Q: A tryptophan lies among phenylalanines near the end of the target chain. The protein is RNA polymerase from Lentisphaerota, possibly just one domain, and its partner is a 66-residue minibinder.

Target: MDELELQAQLEKIHNASYGWAMNCCSRDRNEAMDVLQTAYLKVLQGRAVHKGQSSFKTWFFSVVRYTAAEERRRHWFRRLGLAKFAEEKKTDVFFLEDHSSLDKEEDSKMFHGSFAQLPRRQQEVLHLVFYQNLSLQEASAVMGVSIGSARTHYERGKKNMRKFWSSKVLEF

Starting binder: SEKEEIIEEFLAVVKKHSGSSDEEIEKLRKKLRSFTNTQLLMYMEKYLVDNGLVDDLLKILFKNYM

Folding the sequences together gives this model.
């Protein structure tokens, strides 16, 4: 495989891939960038090879997803061995808000909060279909599940998000 | 603005679903511009859910809040 061609394809989909990595990493920017960079290295080093069974984007999204799952497992095991007084200083900054769109920022936080409550596979299929504009069959390939399983997650995810909006309205 | 982009995406769905004329769409656009962001979201949700267009609602939300 031509490395220049691989680089060009990865660059073409970089912004979409970052959005997907953010989804896979519960919107942790540092983890998402680490996962994405690891996935890039896997492809460029020939450790992950596109066989042409799907589009390059769909295939690479599966590489990202698998890499994120690996990092979660490794992080869990390292934590068991190193969880002493890792009382991290508060690195969460409540003041990362952009004041130019306060109403939109608050709605964005509520949307993400509700979305984060969904089971992981529901989050994945909704992101892939609605944000990435993938078909349900393409999303099932990324997720490594049958199309029937992906459809079940999809319909349940939509139902749960619909309930969130109904609940938000009733609270007012 | 982001609010304007949400309005235009919603109006495109309304036009496709209802077959409304450009004049009817412009009248609705002016109404939606007078709404707060919360009022706009509530109006969109009611319209799209009531008309069985939940997929369109989620598409608008994902594009503008993710």
């Amino acid at each position: 495989m031509d490395e220049l061609e691989l680089q060009a394809q990865l660059e073409k989909i970089h912004n979409a891939s970052y959005g997907w990595a953010m989804n896979c990493c519960s919107r942790d920017r540092n983890e998402a960038m680490d996962v994405l960079q690891t996935a890039y290295l896997k492809v460029l080093q020939g450790r992950a090879v596109h066989k042409g069974q799907s589009s390059f984007k769909t295939w690479f999204f599966s590489v990202v997803r698998y890499t994120a799952a690996e990092e979660r497992r490794r992080h869990w095991f390292r934590r068991l061995g190193l969880a002493k007084f890792a009382e991290e200083k508060k690195t969460d900054v409540f003041f990362l808000e952009d004041h130019s769109s306060l109403d939109k920022e608050e709605d964005s936080k509520m949307f993400h909060g509700s979305f984060a409550q969904l089971p992981r596979r529901q989050q994945e299929v909704l992101h892939l279909v609605f944000y990435q504009n993938l078909s349900l069959q393409e999303a099932s390939a990324v997720m490594g599940v049958s199309i029937g399983s992906a459809r079940t997650h999809y319909e349940r995810g939509k139902k749960n998000m619909r309930k969130f909006w109904s609940s938000k309205v009733l609270e007012f | 603005s982001e609010k304007e982009e949400i309005i235009e995406e919603f109006l495109a769905v309304v036009k496709k679903h209802s077959g409304s004329s450009d004049e009817e769409i412009e009248k609705l656009r002016k109404k939606l511009r007078s709404f707060t962001n919360t009022q706009l979201l509530m109006y969109m949700e009611k319209y799209l859910v009531d008309n069985g267009l939940v997929d369109d609602l989620l598409k608008i939300l994902f594009k503008n809040y993710m």

How should I read the binder's variants?

A: The structures are models, so every effect on binding is computed rather than measured.

Q: What does p.Leu58Trp do in the binder's fourth helix?

A: It is predicted to bind more tightly than the start, which has no reliable placement on the target. Trp58 lies against the target's Phe111, Phe130, Lys158, Met161, Arg162 and Trp165. Its broad ring probably anchors the helix among these aromatic and long side chains. This becomes the best design so far.

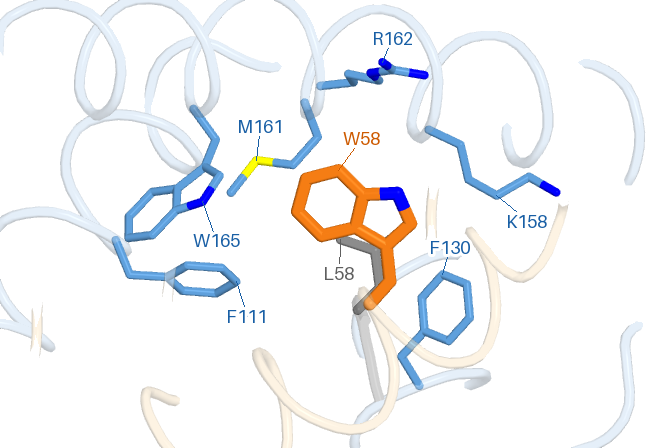
The p.Leu58Trp site with target Phe111, Phe130, Met161 and Trp165, showing the old side chain in gray, the new in orange and target residues in blue. In every panel, a dashed line is a polar contact in that particular model; the text goes by what most predictions agree on, which may be fewer bonds.

Q: And p.Glu2Arg, in the first helix?

A: This variant is predicted to bind more tightly, and is carried forward. Glu2 rested against target Lys104, whereas Arg2 only grazes Glu105 and Ser108. Binder Leu41 gains target Trp165, while Trp58 loses Phe111. A positive charge may suit this acidic stretch, though such light contacts explain little.

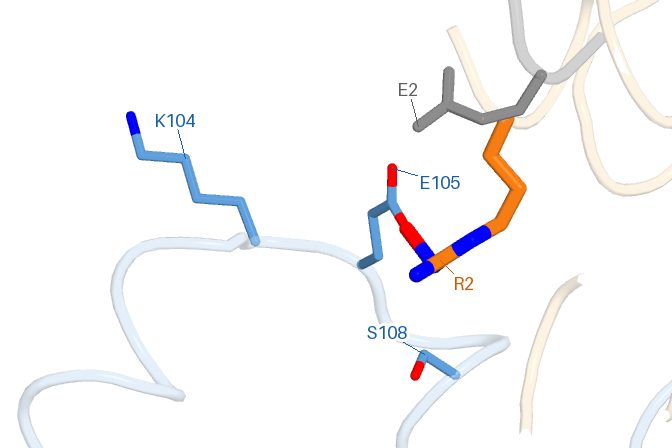
Binder p.Glu2Arg beside target Lys104, Glu105 and Ser108.

Q: What about p.Glu45Thr/p.Phe62Ile/p.Tyr65Asn, across the third and fourth helices?

A: Predicted binding is far weaker, with no dependable docking. Glu45 had hydrogen-bonded to target Ser166, Phe62 had nestled among target residues including Phe111, Phe115 and Phe130, and Tyr65 had covered Asp107, Ser108 and Phe111. Losing both rings may be costly, but the substitutions cannot be judged separately.

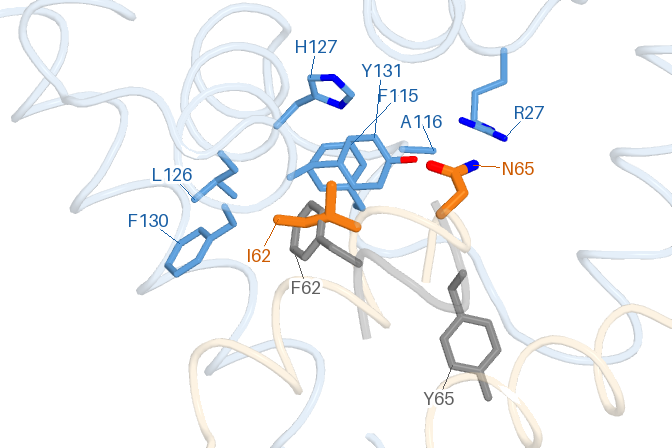
Binder p.Phe62Ile/p.Tyr65Asn with target Phe115, Leu126, Phe130 and Tyr131.

Q: How does p.Glu45Met/p.Asp50Glu/p.Leu53Gly fare, in the third helix and following loop?

A: It is predicted to bind far more tightly, so all three stay in the best design so far. Position 45 trades its hydrogen bond to target Ser166 for nonpolar contact with Phe111 and Trp165. Positions 50 and 53 make no lasting contact before or after. Binder Phe35 and Gln39 gain target Phe172, Thr38 moves from Phe172 to Met110, and Trp58 leaves Arg162 and Trp165. Methionine fitting between aromatic rings is a plausible cause, though it is not isolated.

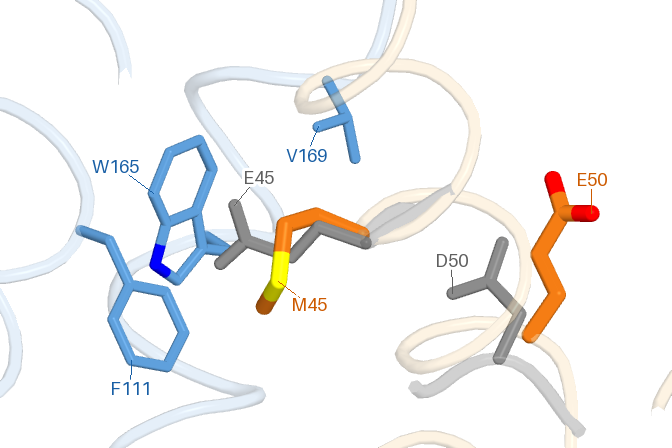
Binder p.Glu45Met/p.Asp50Glu near target Phe111, Trp165 and Val169, with the old binder laid onto the new pose.

Q: What happens with p.Trp58Val?

A: The models predict much weaker binding than for the best design so far. Trp58 spanned target Phe130, Lys158 and Met161, but valine reaches only Phe130. Binder Leu48 and Val49 also lose contacts with target Arg162. Valine seems too short for the space.

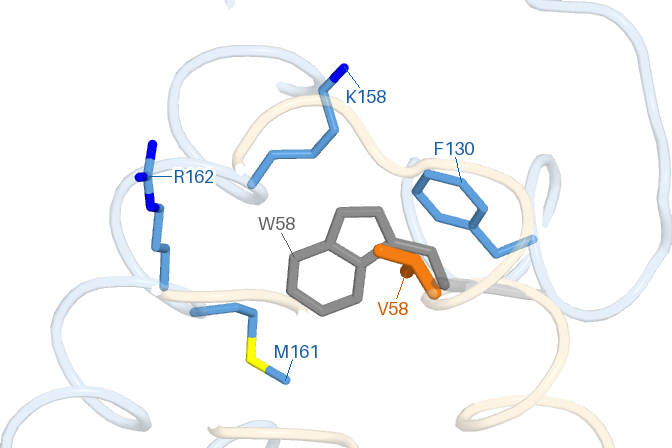
Binder p.Trp58Val with target Phe130, Lys158, Met161 and Arg162.

Q: And p.Tyr65Met, near the binder's end?

A: Predicted binding is essentially unchanged, so Tyr65 stays. Methionine covers the same target residues, Asp107, Ser108 and Phe111, and adds backbone hydrogen bonds with Ser108 and His112. A long nonpolar chain can apparently stand in for the ring.

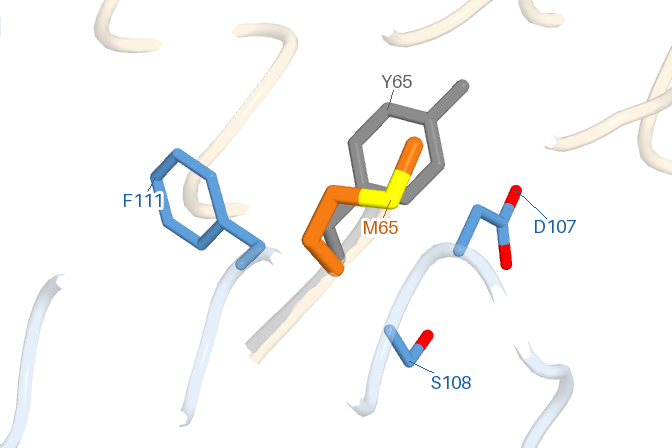
Binder p.Tyr65Met against target Asp107, Ser108 and Phe111.

Q: What comes of p.Leu41Lys/p.Met42Leu/p.Leu61His?

A: Together they are predicted to bind far more weakly. Lys41 forms a salt bridge with target Asp107 but gives up leucine's contact with Phe111 and Trp165. Leu42 keeps target Phe172 while losing Trp165 and Val169. His61 leaves Phe111 and merely brushes Trp165. The ion pair probably cannot repay so much lost nonpolar contact.

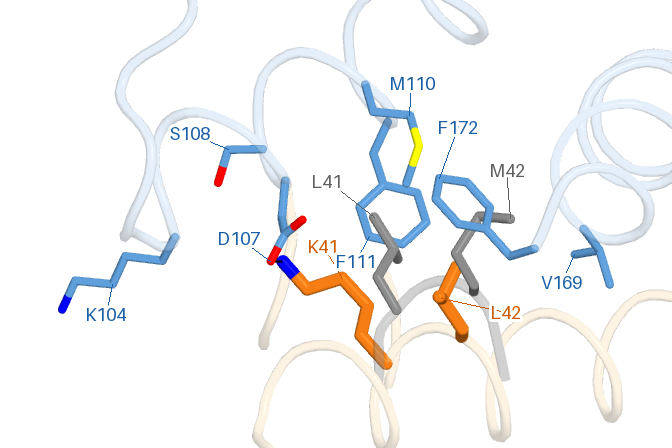
Binder p.Leu41Lys/p.Met42Leu with target Asp107, Phe111, Val169 and Phe172.

Q: How about p.Thr38Arg/p.Trp58Ile/p.Lys59Tyr?

A: Binding is expected to be much weaker. Position 38 swaps target Met110 for a salt bridge with Glu106. Ile58 retains target Phe130 and Lys158 but misses Met161, and Tyr59 only skims Phe130, where lysine had rested. The smaller residue at 58 is a suspect, given valine's result, but all three may contribute.

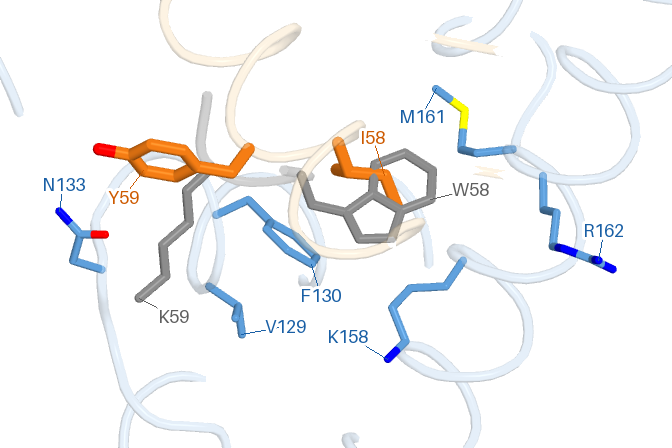
Binder p.Trp58Ile/p.Lys59Tyr near target Phe130, Lys158 and Met161.

Q: What does p.Arg2Lys/p.Phe35Ile/p.Phe62Tyr do?

A: This variant is predicted to bind far more weakly. In the best design so far, Arg2 forms a salt bridge with target Asp107 and the loop residue Phe35 meets Phe172; neither replacement holds a contact. Tyr62 keeps most of phenylalanine's neighbors but loses target Tyr131. Its hydroxyl may sit poorly in that oily pocket, though the other losses could matter as much.

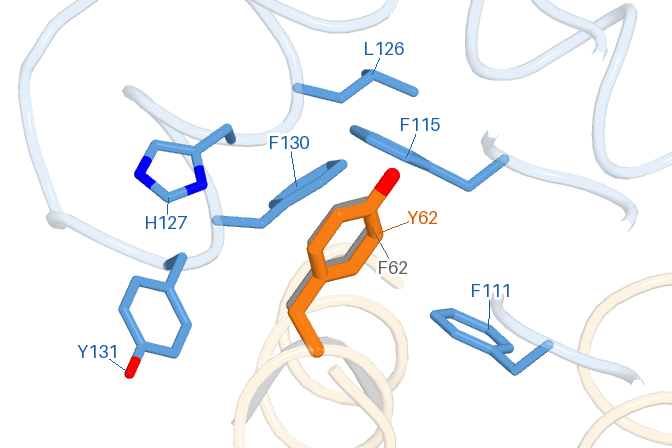
Binder p.Phe62Tyr among target Phe111, Phe115, Leu126, Phe130 and Tyr131.

Q: And p.Arg2Met/p.Gln39Asn/p.Leu41Lys?

A: The prediction is weaker binding. Met2 cannot keep the salt bridge to target Asp107, while Asn39 preserves the contact with Phe172. Lys41 hydrogen-bonds to the backbone of Asp107 but again abandons Phe111 and Trp165, and binder Met45 loses Phe111 too. Both variants with Lys41 suggest that charge suits this spot poorly, although neither tests it alone.

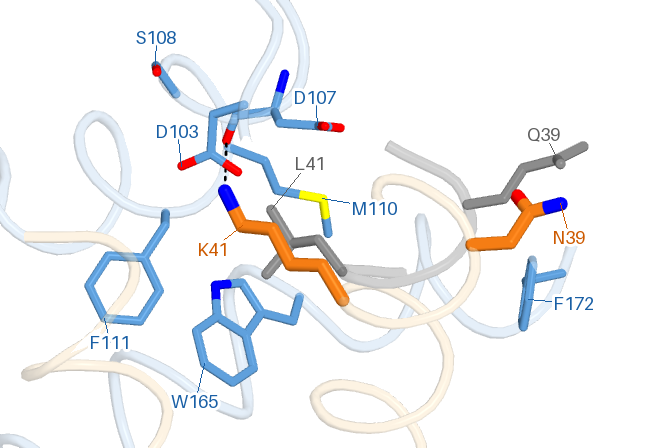
Binder p.Gln39Asn/p.Leu41Lys with target Asp107, Phe111, Trp165 and Phe172.

Q: What about p.Trp58Leu/p.Lys59Tyr/p.Asn64Tyr?

A: It is predicted to bind more weakly. Leu58 keeps target Phe130 and Lys158 and touches Trp165, but loses Met161. Tyr59 adds target Val129 alongside Phe130, while Tyr64 drops asparagine's faint contact with Ser108. Leucine may fill tryptophan's space only partly, though its share of the effect is uncertain.

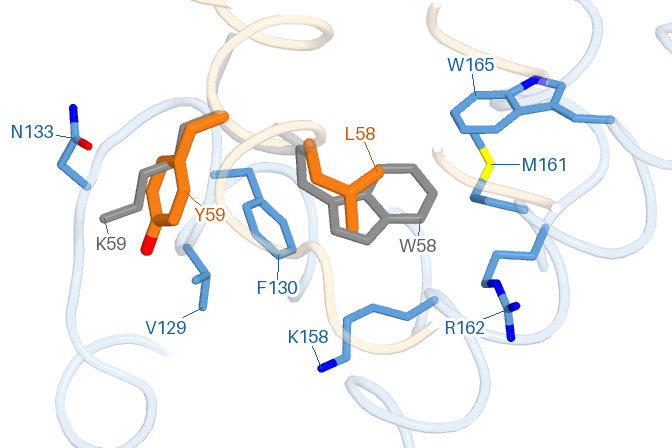
Binder p.Trp58Leu/p.Lys59Tyr beside target Val129, Phe130, Lys158 and Trp165.

Q: How does p.Trp58Asp turn out?

A: Far weaker binding is predicted, and the binder has no trustworthy position. Tryptophan had covered target Phe130, Lys158 and Met161. Aspartate might seem a match for nearby Lys158 and Arg162, but this spot appears to need nonpolar bulk more than an opposite charge.

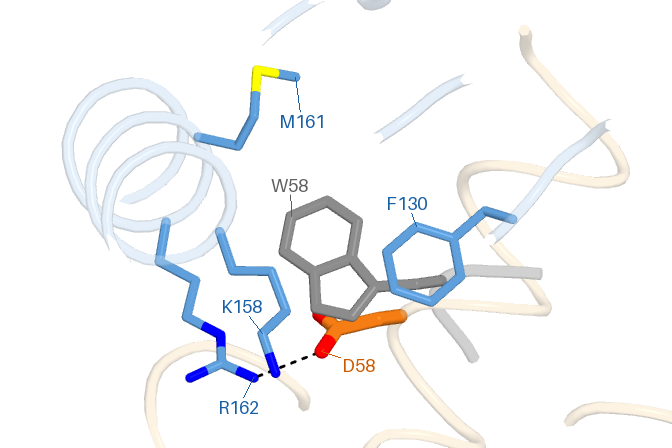
Binder p.Trp58Asp with target Phe130, Lys158, Met161 and Arg162.

Q: And p.Asp55Gly, early in the fourth helix?

A: It is predicted to bind about as tightly as before, and is not adopted. Asp55 touched target Phe130, hydrogen-bonded to Tyr154 and formed a salt bridge with Lys158. Glycine just brushes Phe130, while binder Trp58 regains target Arg162. Those polar bonds may add little, perhaps because water competes for them.

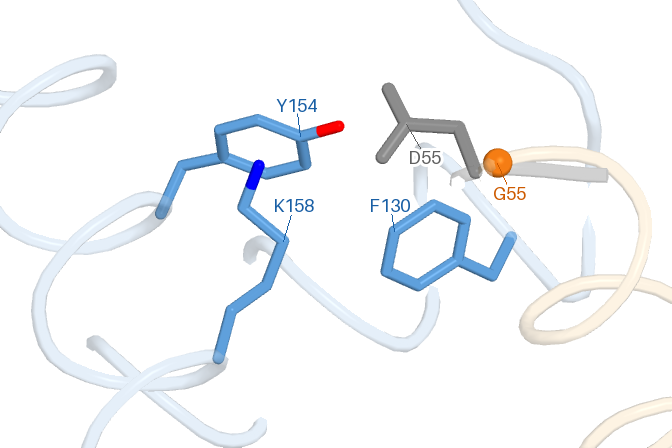
Binder p.Asp55Gly near target Phe130, Tyr154 and Lys158.

Q: What does p.Met66Glu do at the binder's tip?

A: Predicted binding becomes much weaker. Met66 lay against target Phe111, His112 and Phe115, whereas glutamate instead meets His127 and hydrogen-bonds to it. Binder Leu41 also loses target Phe111 and Trp165. A charge seems unable to replace methionine on this aromatic surface.

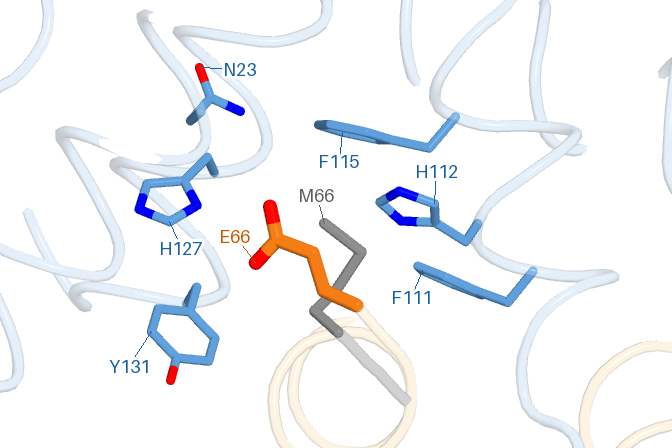
Binder p.Met66Glu with target Phe111, His112, Phe115 and His127.

Q: What about p.Phe35Trp/p.Leu48Lys/p.Phe62Leu?

A: The combination is predicted to bind far more weakly, and its placement is uncertain. Previously, Phe35 met target Phe172, Leu48 had a backbone hydrogen bond with Arg162, and Phe62 occupied the pocket around Phe115 and Leu126. Leucine may underfill that pocket, or lysine may repel Arg162; the contacts cannot decide.

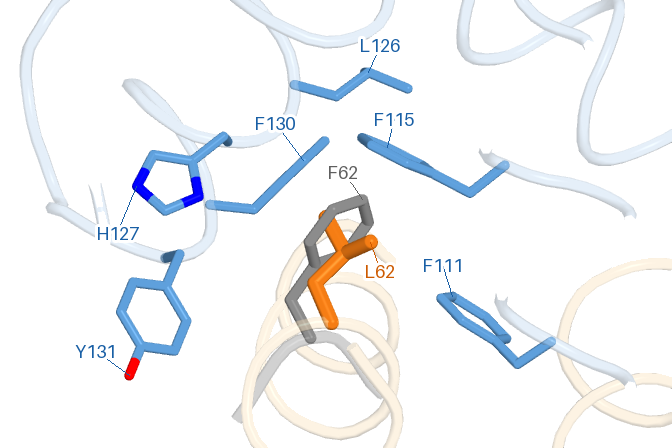
Binder p.Phe62Leu among target Phe111, Phe115, Leu126 and Phe130.

Q: And p.Lys46Val/p.Leu61Ile/p.Tyr65Arg?

A: The models give much weaker binding and no credible arrangement. Lys46 had lain along target Val169 and hydrogen-bonded to the backbone of Phe172, while Leu61 and Tyr65 both touched Phe111. Valine and isoleucine branch near the backbone and favor helices less, and arginine brings charge beside Phe111. Any of these could contribute.

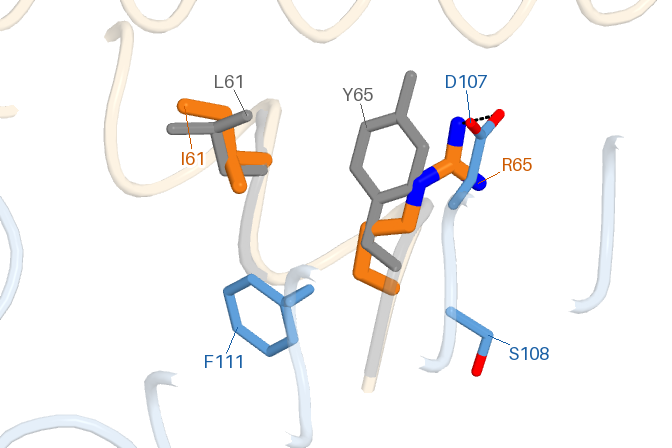
Binder p.Leu61Ile/p.Tyr65Arg with target Asp107, Ser108 and Phe111.

Q: What happens with p.Trp58Ala?

A: It is predicted to bind far more weakly. Alanine keeps target Phe130 but cannot reach Lys158 or Met161, and binder Leu41 slips from target Phe111 and Trp165 to Met110. Removing the ring appears to unsettle the neighboring helix too.

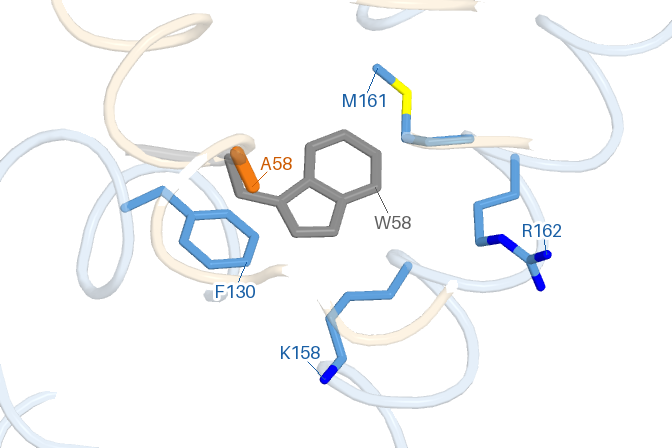
Binder p.Trp58Ala with target Phe130, Lys158, Met161 and Arg162.

Q: Which design is best overall?

A: The one carrying p.Glu2Arg/p.Glu45Met/p.Asp50Glu/p.Leu53Gly/p.Leu58Trp. It is predicted to bind far more tightly than the start, with a confidently modeled interface.

Its sequence is: SRKEEIIEEFLAVVKKHSGSSDEEIEKLRKKLRSFTNTQLLMYMMKYLVENGGVDDLWKILFKNYM

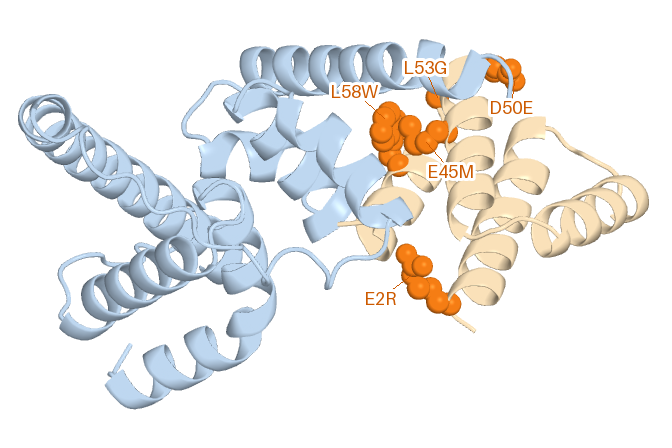
The whole final complex, with the target pale blue, the binder pale orange and side chains that differ from the start as orange spheres.

Q: What does this target want from a binder?

A: The predictions favor large nonpolar side chains on the binder's third and fourth helices, covering the target's aromatic surface. The clearest preferences, from single substitutions, are tryptophan at 58, reaching target Phe130, Lys158 and Met161, and methionine over glutamate at 66, against Phe111 and Phe115.

Combined substitutions suggest, less firmly, keeping binder Leu41 and Met45 against target Phe111 and Trp165, Leu61 beside Phe111, Phe62 in the pocket lined by Phe115, Leu126 and Phe130, and Phe35 and Met42 by Phe172. Position 65 accepts tyrosine or methionine. Among the binder's charges, arginine is favored over glutamate at 2, near target Asp107, while Asp55 appears dispensable.

The models argue against shrinking position 58 or putting charge on the nonpolar face, even when it gains a salt bridge or hydrogen bond.